Designing a helical minibinder for a UPF0374 protein

The target was a UPF0374 protein from Paenibacillaceae. Its site lay mostly on strands, with exposed aromatic side chains, a cluster of acidic residues, and a stretch near the C-terminus.

Target sequence: MNKPVTIQAYKFGGRLHYEWQAEIVQQTEQYVMVLCQANRTFIHHTKGTTFTIPYPSLEVFYFDQWYTAAISFQAEERLMYYCNIAMPVKLQNDVLSFVDLDLDYLKEPDEDWKVVDREEFERHQQQYSYPAELVEQAEQGLQTLQQVVASGQFPFDGSINYALLKQSLQGTAIADFK

The starting binder had 67 residues and two helices: SELEEDERLLSALRRLRREAQRAKRRVDAVDDDDEDAEALRAELDAIVDAYLDVNLEFFRFLRRARK

Here is the predicted structure of the unmutated complex.
Amino acid sequence: MNKPVTIQAYKFGGRLHYEWQAEIVQQTEQYVMVLCQANRTFIHHTKGTTFTIPYPSLEVFYFDQWYTAAISFQAEERLMYYCNIAMPVKLQNDVLSFVDLDLDYLKEPDEDWKVVDREEFERHQQQYSYPAELVEQAEQGLQTLQQVVASGQFPFDGSINYALLKQSLQGTAIADFK
Amino acid sequence: SELEEDERLLSALRRLRREAQRAKRRVDAVDDDDEDAEALRAELDAIVDAYLDVNLEFFRFLRRARK
Repeated sequence: MNKPVTIQAYKFGGRLHYEWQAEIVQQTEQYVMVLCQANRTFIHHTKGTTFTIPYPSLEVFYFDQWYTAAISFQAEERLMYYCNIAMPVKLQNDVLSFVDLDLDYLKEPDEDWKVVDREEFERHQQQYSYPAELVEQAEQGLQTLQQVVASGQFPFDGSINYALLKQSLQGTAIADFK
Repeated sequence: SELEEDERLLSALRRLRREAQRAKRRVDAVDDDDEDAEALRAELDAIVDAYLDVNLEFFRFLRRARK
């Protein structure tokens, strides 16, 4: 039985930004991987609303890296990658928490990897008074992530795939009909 | 609004899932060498592709909404 966990994203300065529920499926000294079920409730604390996320994902949170990696599946070979630049995760009392630092690195099916929200990162540096050391770590985190992706290292090496996700899913994924 | 967009996308996914289930049952009701098998599979494939398009649209929506 997988261990329930709450995923909490903060903005710099301690404001809880959003959260959802997941299950820990693997943990090492370097990372924790969680299964996020289809149709989960996404609580957006900043906006005071909720959304439903209809697709499942496997997400890797690192204790020693400045990024996260979420892998979502449309079909066996149609993956969506969404990686936040963030401070290393903390796991305490069945809560995985991280500080989101605005920059994202993502890949949609049939598209190249791209960096997004750099303008927001630059605005937030001033608005939230990011220390120079935080900015340096965020930029290094992005550079490291880009190198990990380009060299095909875990979790971008195919080891997280639809077969693994399908084994963990509750209910029928649409790709099962093809 | 973002809530309305979320509801619209969820509704579309639910409808397409039901349509895919019906199309799958039609595919399963015939042998692979049946004269209708290719057409039924093509119909199912089109519905699944439409679902996957909405799923990608949802991914893009949620990326924006997380901000």

All structures and binding outcomes here came from computation rather than experiment. Each design was made from, and compared with, the best so far, called the template.

The first design put glutamate in place of binder Val48 and isoleucine in place of Phe59, both on the second helix. Predicted binding held steady, and the template stayed. Val48 had rested against target Ile174 and Lys178, whereas glutamate found no lasting partner. Isoleucine kept target Met80 but traded Tyr55, Tyr82 and Glu108 for Gln74 and Pro109.

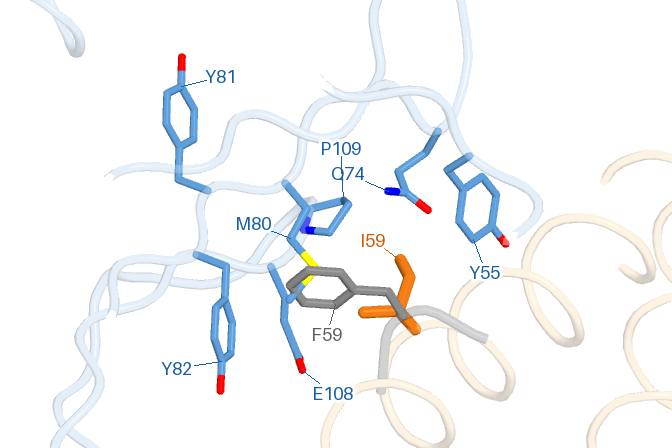
Isoleucine in place of binder Phe59 near target Met80 and Tyr82, with the old side chain gray, the new one orange and target residues blue. These views use one predicted model apiece and draw its polar contacts as dashes; a bond that most other predictions lack is treated as absent in the text.

With lysine in place of Asn55 on the second helix, the binder ranked above the template in predicted binding. Asparagine had only leaned on target Gln74. Lysine also lay against target Tyr55, hydrogen-bonded to the backbone of Phe73 and Gln74, and formed a salt bridge with Asp176. Its reach and charged tip probably explained the gain. This design became the template.

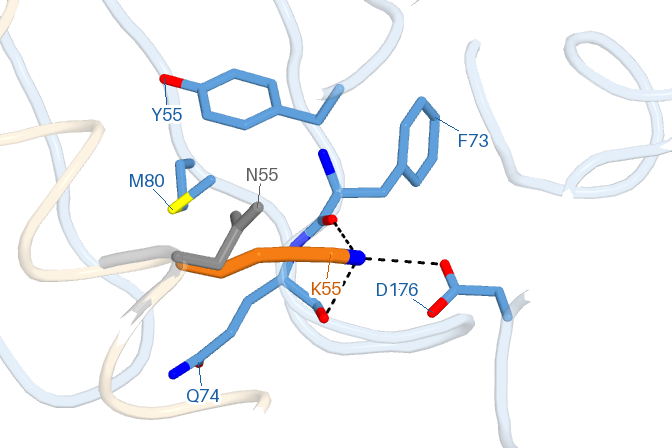
Lysine in place of binder Asn55, with target Tyr55, Phe73, Gln74 and Asp176.

The binder with phenylalanine in place of Leu10 and lysine in place of Ala20 was predicted to underperform the template badly, and was dropped. These first-helix positions had sat against target Thr52 and Pro54, and Phe177, respectively. Either larger side chain might have crowded its site, but the complex could not be modelled reliably enough to tell.

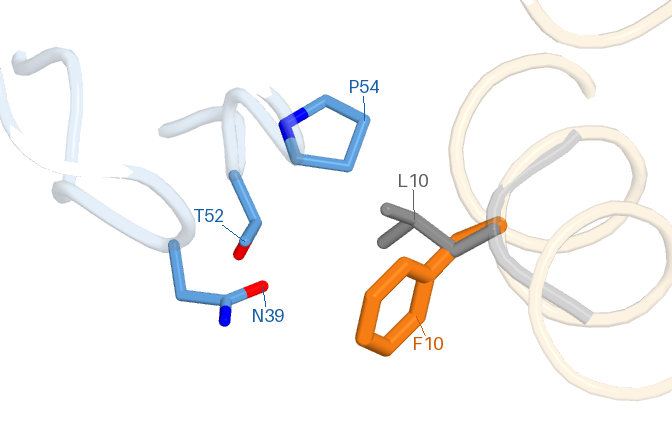
Phenylalanine in place of binder Leu10, laid onto the earlier pose near target Thr52 and Pro54.

Computationally, the binder carrying asparagine in place of Asp6 and glutamate in place of Leu52 bound more favorably than the template. On the first helix, Asn6 stayed against target Phe51 and added a hydrogen bond to the Thr52 backbone, as an amide donor can. On the second, Glu52 kept leucine's contacts with target Gln74 and Ala75. Neither swap could be credited alone, and the gain came despite binder Lys55 losing its salt bridge. Both were carried forward.

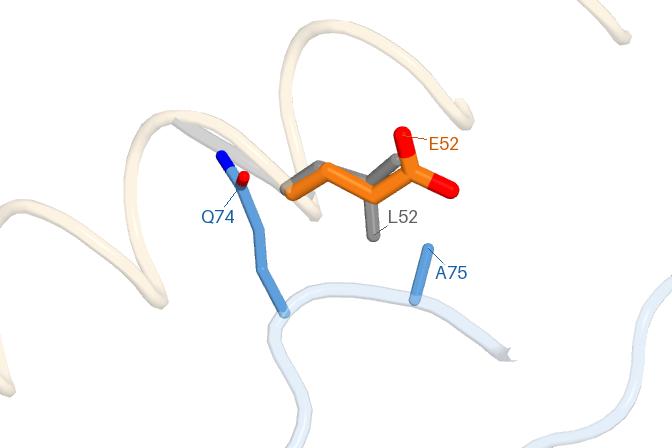
Glutamate in place of binder Leu52, beside target Gln74 and Ala75.

Glutamate in place of Arg17 and isoleucine in place of Leu56 rendered the binder less potent in the prediction. Position 17, on the first helix, left target Ala175 and Phe177 for Ile174. Position 56, on the second, left target Met80 and Glu108 for Pro109. Either loss of packing could have mattered, and neither swap was kept.

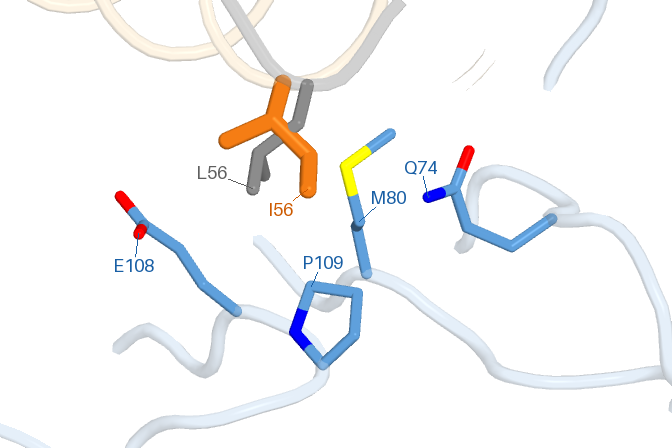
Isoleucine in place of binder Leu56, with target Met80, Glu108 and Pro109.

Under methionine in place of Leu10, the modelled interface became neither stronger nor weaker. The flexible hydrophobic chain covered target Thr52 and Pro54 just as leucine had, and the template stood.

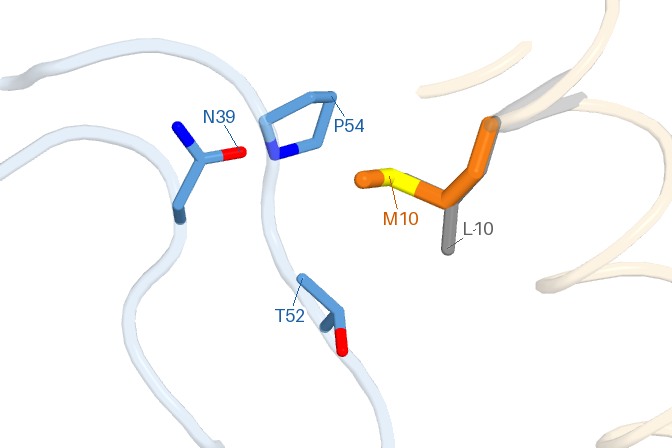
Methionine in place of binder Leu10, beside target Thr52 and Pro54.

For isoleucine in place of Phe59 with tyrosine in place of Arg64, the predicted verdict was little change. Isoleucine held target Met80 and picked up Tyr55, giving up Tyr81, Tyr82 and Glu108. Near the second helix's end, position 64 only grazed target Lys47 with either side chain. The template was retained.

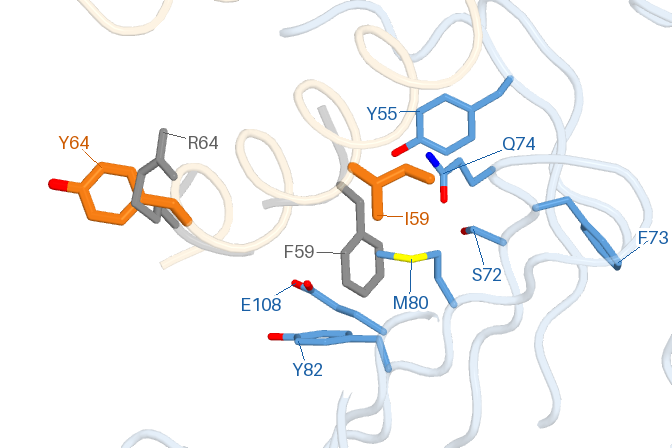
The design with isoleucine in place of binder Phe59 and tyrosine in place of Arg64, with target Tyr55, Met80 and Tyr82.

Glutamine in place of Glu52 and leucine in place of Arg60, both on the second helix, put predicted binding far below the template's. Position 52 moved from target Gln74 and Ala75 to Arg78. Leucine could not maintain arginine's salt bridge with target Glu108 and hardly reached it. The first helix also lost some packing, suggesting a wider shift. Both swaps were discarded.

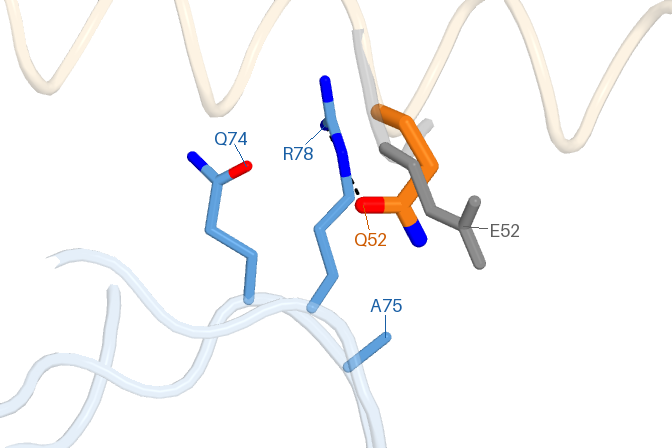
Glutamine in place of binder Glu52, with target Gln74, Ala75 and Arg78.

The design with aspartate in place of Lys24 and asparagine in place of Phe58 was predicted to fall well short of the template, and was set aside. Lys24, on the first helix, had touched target Phe177 and Lys178, while aspartate held nothing consistently. Phe58, on the second, had covered target Ile53, Pro54 and Tyr55, while asparagine reached only Pro54. Stripping that hydrophobic cover was a plausible cause, though it was not tested alone.

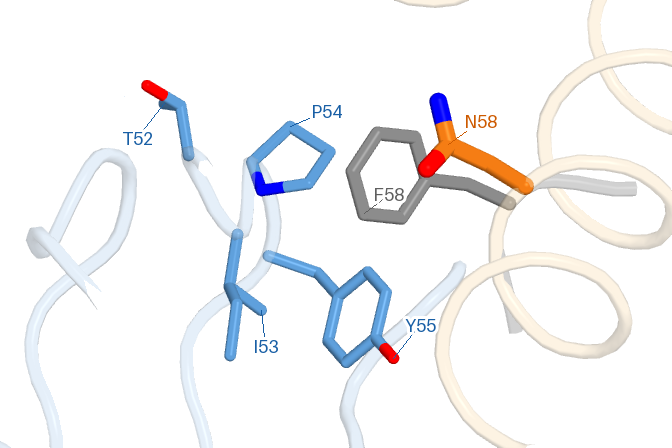
Asparagine in place of binder Phe58, with target Ile53, Pro54 and Tyr55.

In the model, the binder carrying phenylalanine in place of Arg60 bound less well than the template, which stayed. The ring still lay against target Glu108 but could not form a salt bridge. This lone swap suggested that the charge mattered more than bulk.

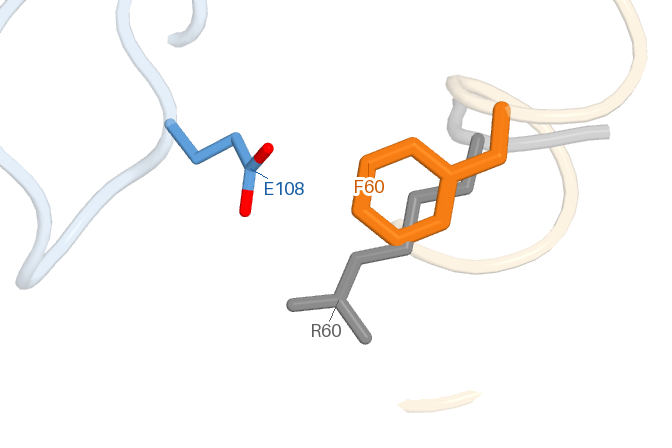
Phenylalanine in place of binder Arg60, beside target Glu108.

Aspartate in place of Arg17 and tyrosine in place of Arg60 left the binder far less potent in the prediction, and were not kept. Aspartate lost arginine's hold on target Ala175 and Phe177, and binder Ala20 and Lys24 came off Phe177 too. Tyrosine hydrogen-bonded to target Glu108 but lacked the charge to pair with it. Both losses may have contributed.

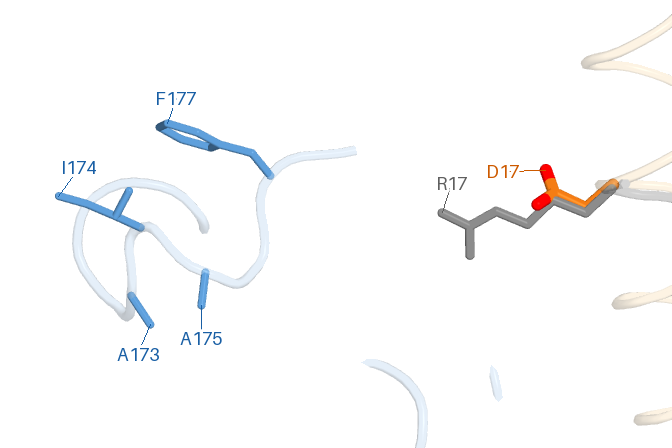
Aspartate in place of binder Arg17, with target Ala175 and Phe177.

With histidine in place of Lys67, the binder's last residue, the computed interface weakened. Lysine had formed salt bridges with target Asp104 and Asp117. Histidine, shorter and mostly neutral, made hydrogen bonds to Asp117 and Glu120 instead, probably a poorer match for this acidic cluster. Lysine stayed.

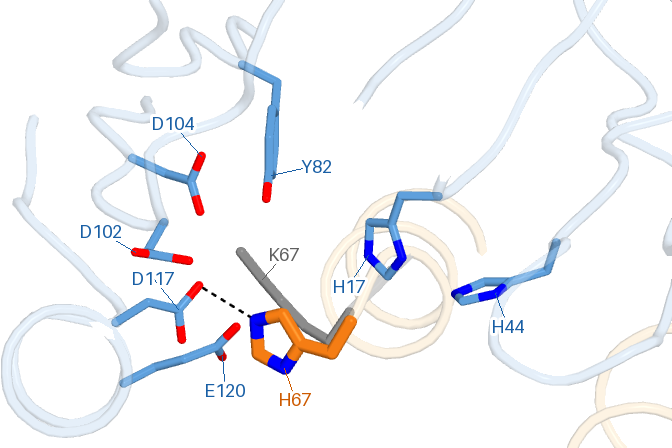
Histidine in place of binder Lys67, with target Asp104, Asp117 and Glu120.

Next came tryptophan in place of Phe61 and phenylalanine in place of Leu62, late in the second helix. Predicted binding improved. Trp61 kept the contact with target Phe51 using a broader ring, and Phe62 added target Phe42 to leucine's contact with Ile53. Fuller cover of this hydrophobic patch probably helped, though the swaps' shares could not be separated. This design became the template.

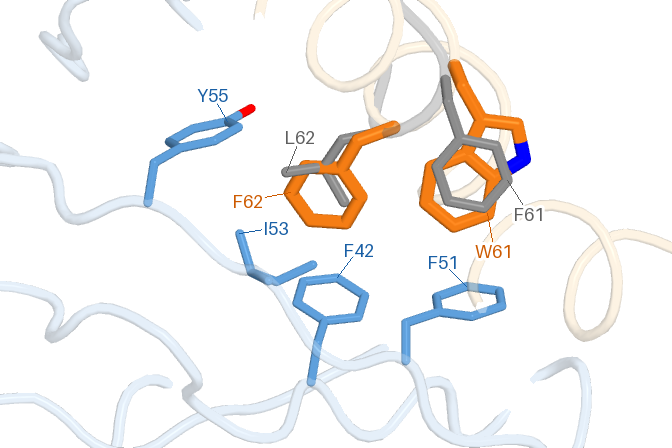
Tryptophan in place of binder Phe61 and phenylalanine in place of Leu62, with target Phe42, Phe51 and Ile53.

Methionine in place of Phe59 placed the design level with the template in predicted binding, and was not adopted. It kept target Met80 but turned from Tyr81, Tyr82 and Glu108 toward Tyr55, Ser72, Phe73 and Gln74. This position seemed to allow several ways of packing a hydrophobic chain.

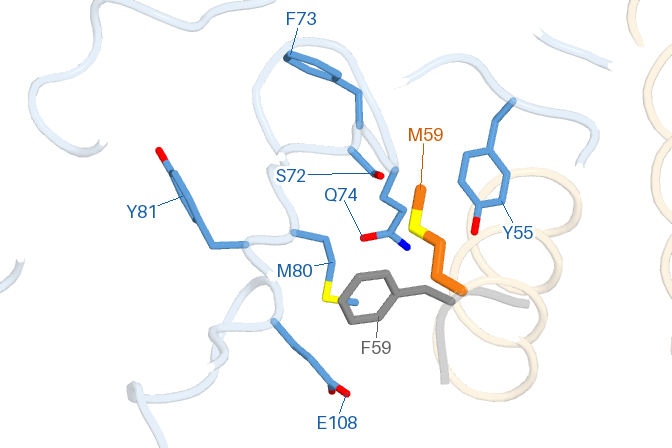
Methionine in place of binder Phe59, with target Tyr55, Gln74 and Met80.

The binder with leucine in place of Ala65, at the second helix's end, was predicted to match the template, which stayed. Leucine extended the packing from target Phe51 to Phe42, His44 and Lys47. However, target Lys47 lost its hydrogen bond to this position and its salt bridge with binder Glu2, perhaps cancelling any benefit.

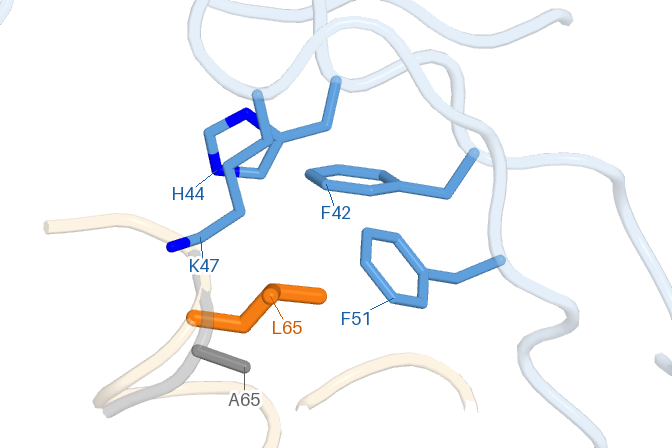
Leucine in place of binder Ala65, with target Phe42, His44, Lys47 and Phe51.

Computationally, the binder carrying methionine in place of Leu13 bound comparably to the template. Both hydrophobic chains reached from the first helix to target Pro54, and leucine was retained.

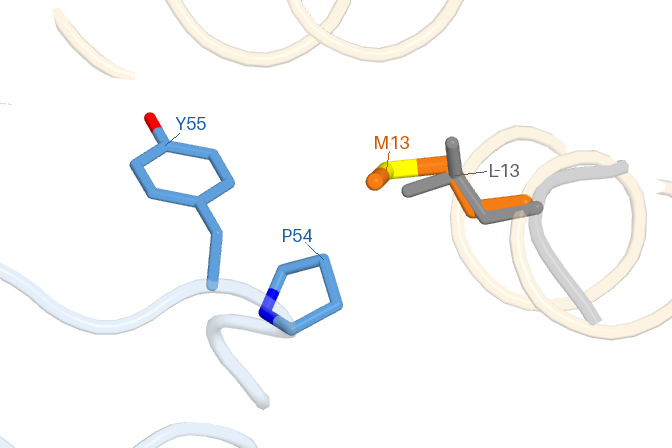
Methionine in place of binder Leu13, beside target Pro54.

The best design carried Asn6, Glu52, Lys55, Trp61 and Phe62. Its predicted binding was far better than the starting binder's, and its interface was modelled with confidence.

Final sequence: SELEENERLLSALRRLRREAQRAKRRVDAVDDDDEDAEALRAELDAIVDAYEDVKLEFFRWFRRARK

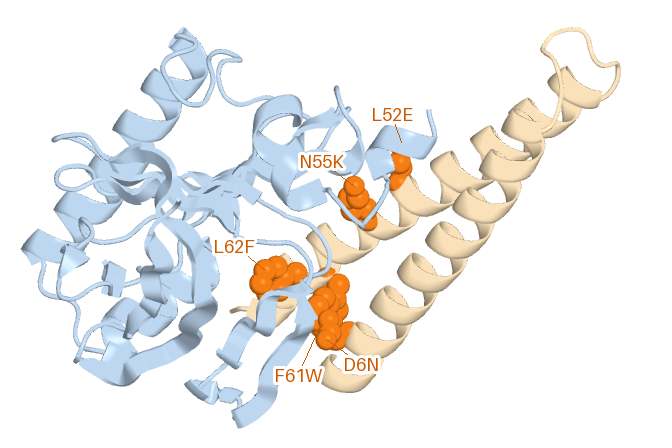
The final complex, with the target pale blue, the binder pale orange and the changed side chains as orange spheres.

Overall, the predictions favored aromatic side chains at binder positions 58, 61 and 62, covering target Phe42, Phe51 and Ile53 through Tyr55. They favored lysine at 55, reaching the backbone of target Phe73 and Gln74, and positive charges at 60 and 67, facing target Glu108 and the Asp104 and Asp117 pair. Asn6 and Glu52 were favored together. Methionine served about as well at binder positions 10, 13 and 59, as did leucine at 65.

The predictions argued against uncharged replacements for binder Arg60 or Lys67. On the weaker evidence of paired swaps, they also argued against acids at 17, a small polar residue at 58, and enlarging 10 and 20 together.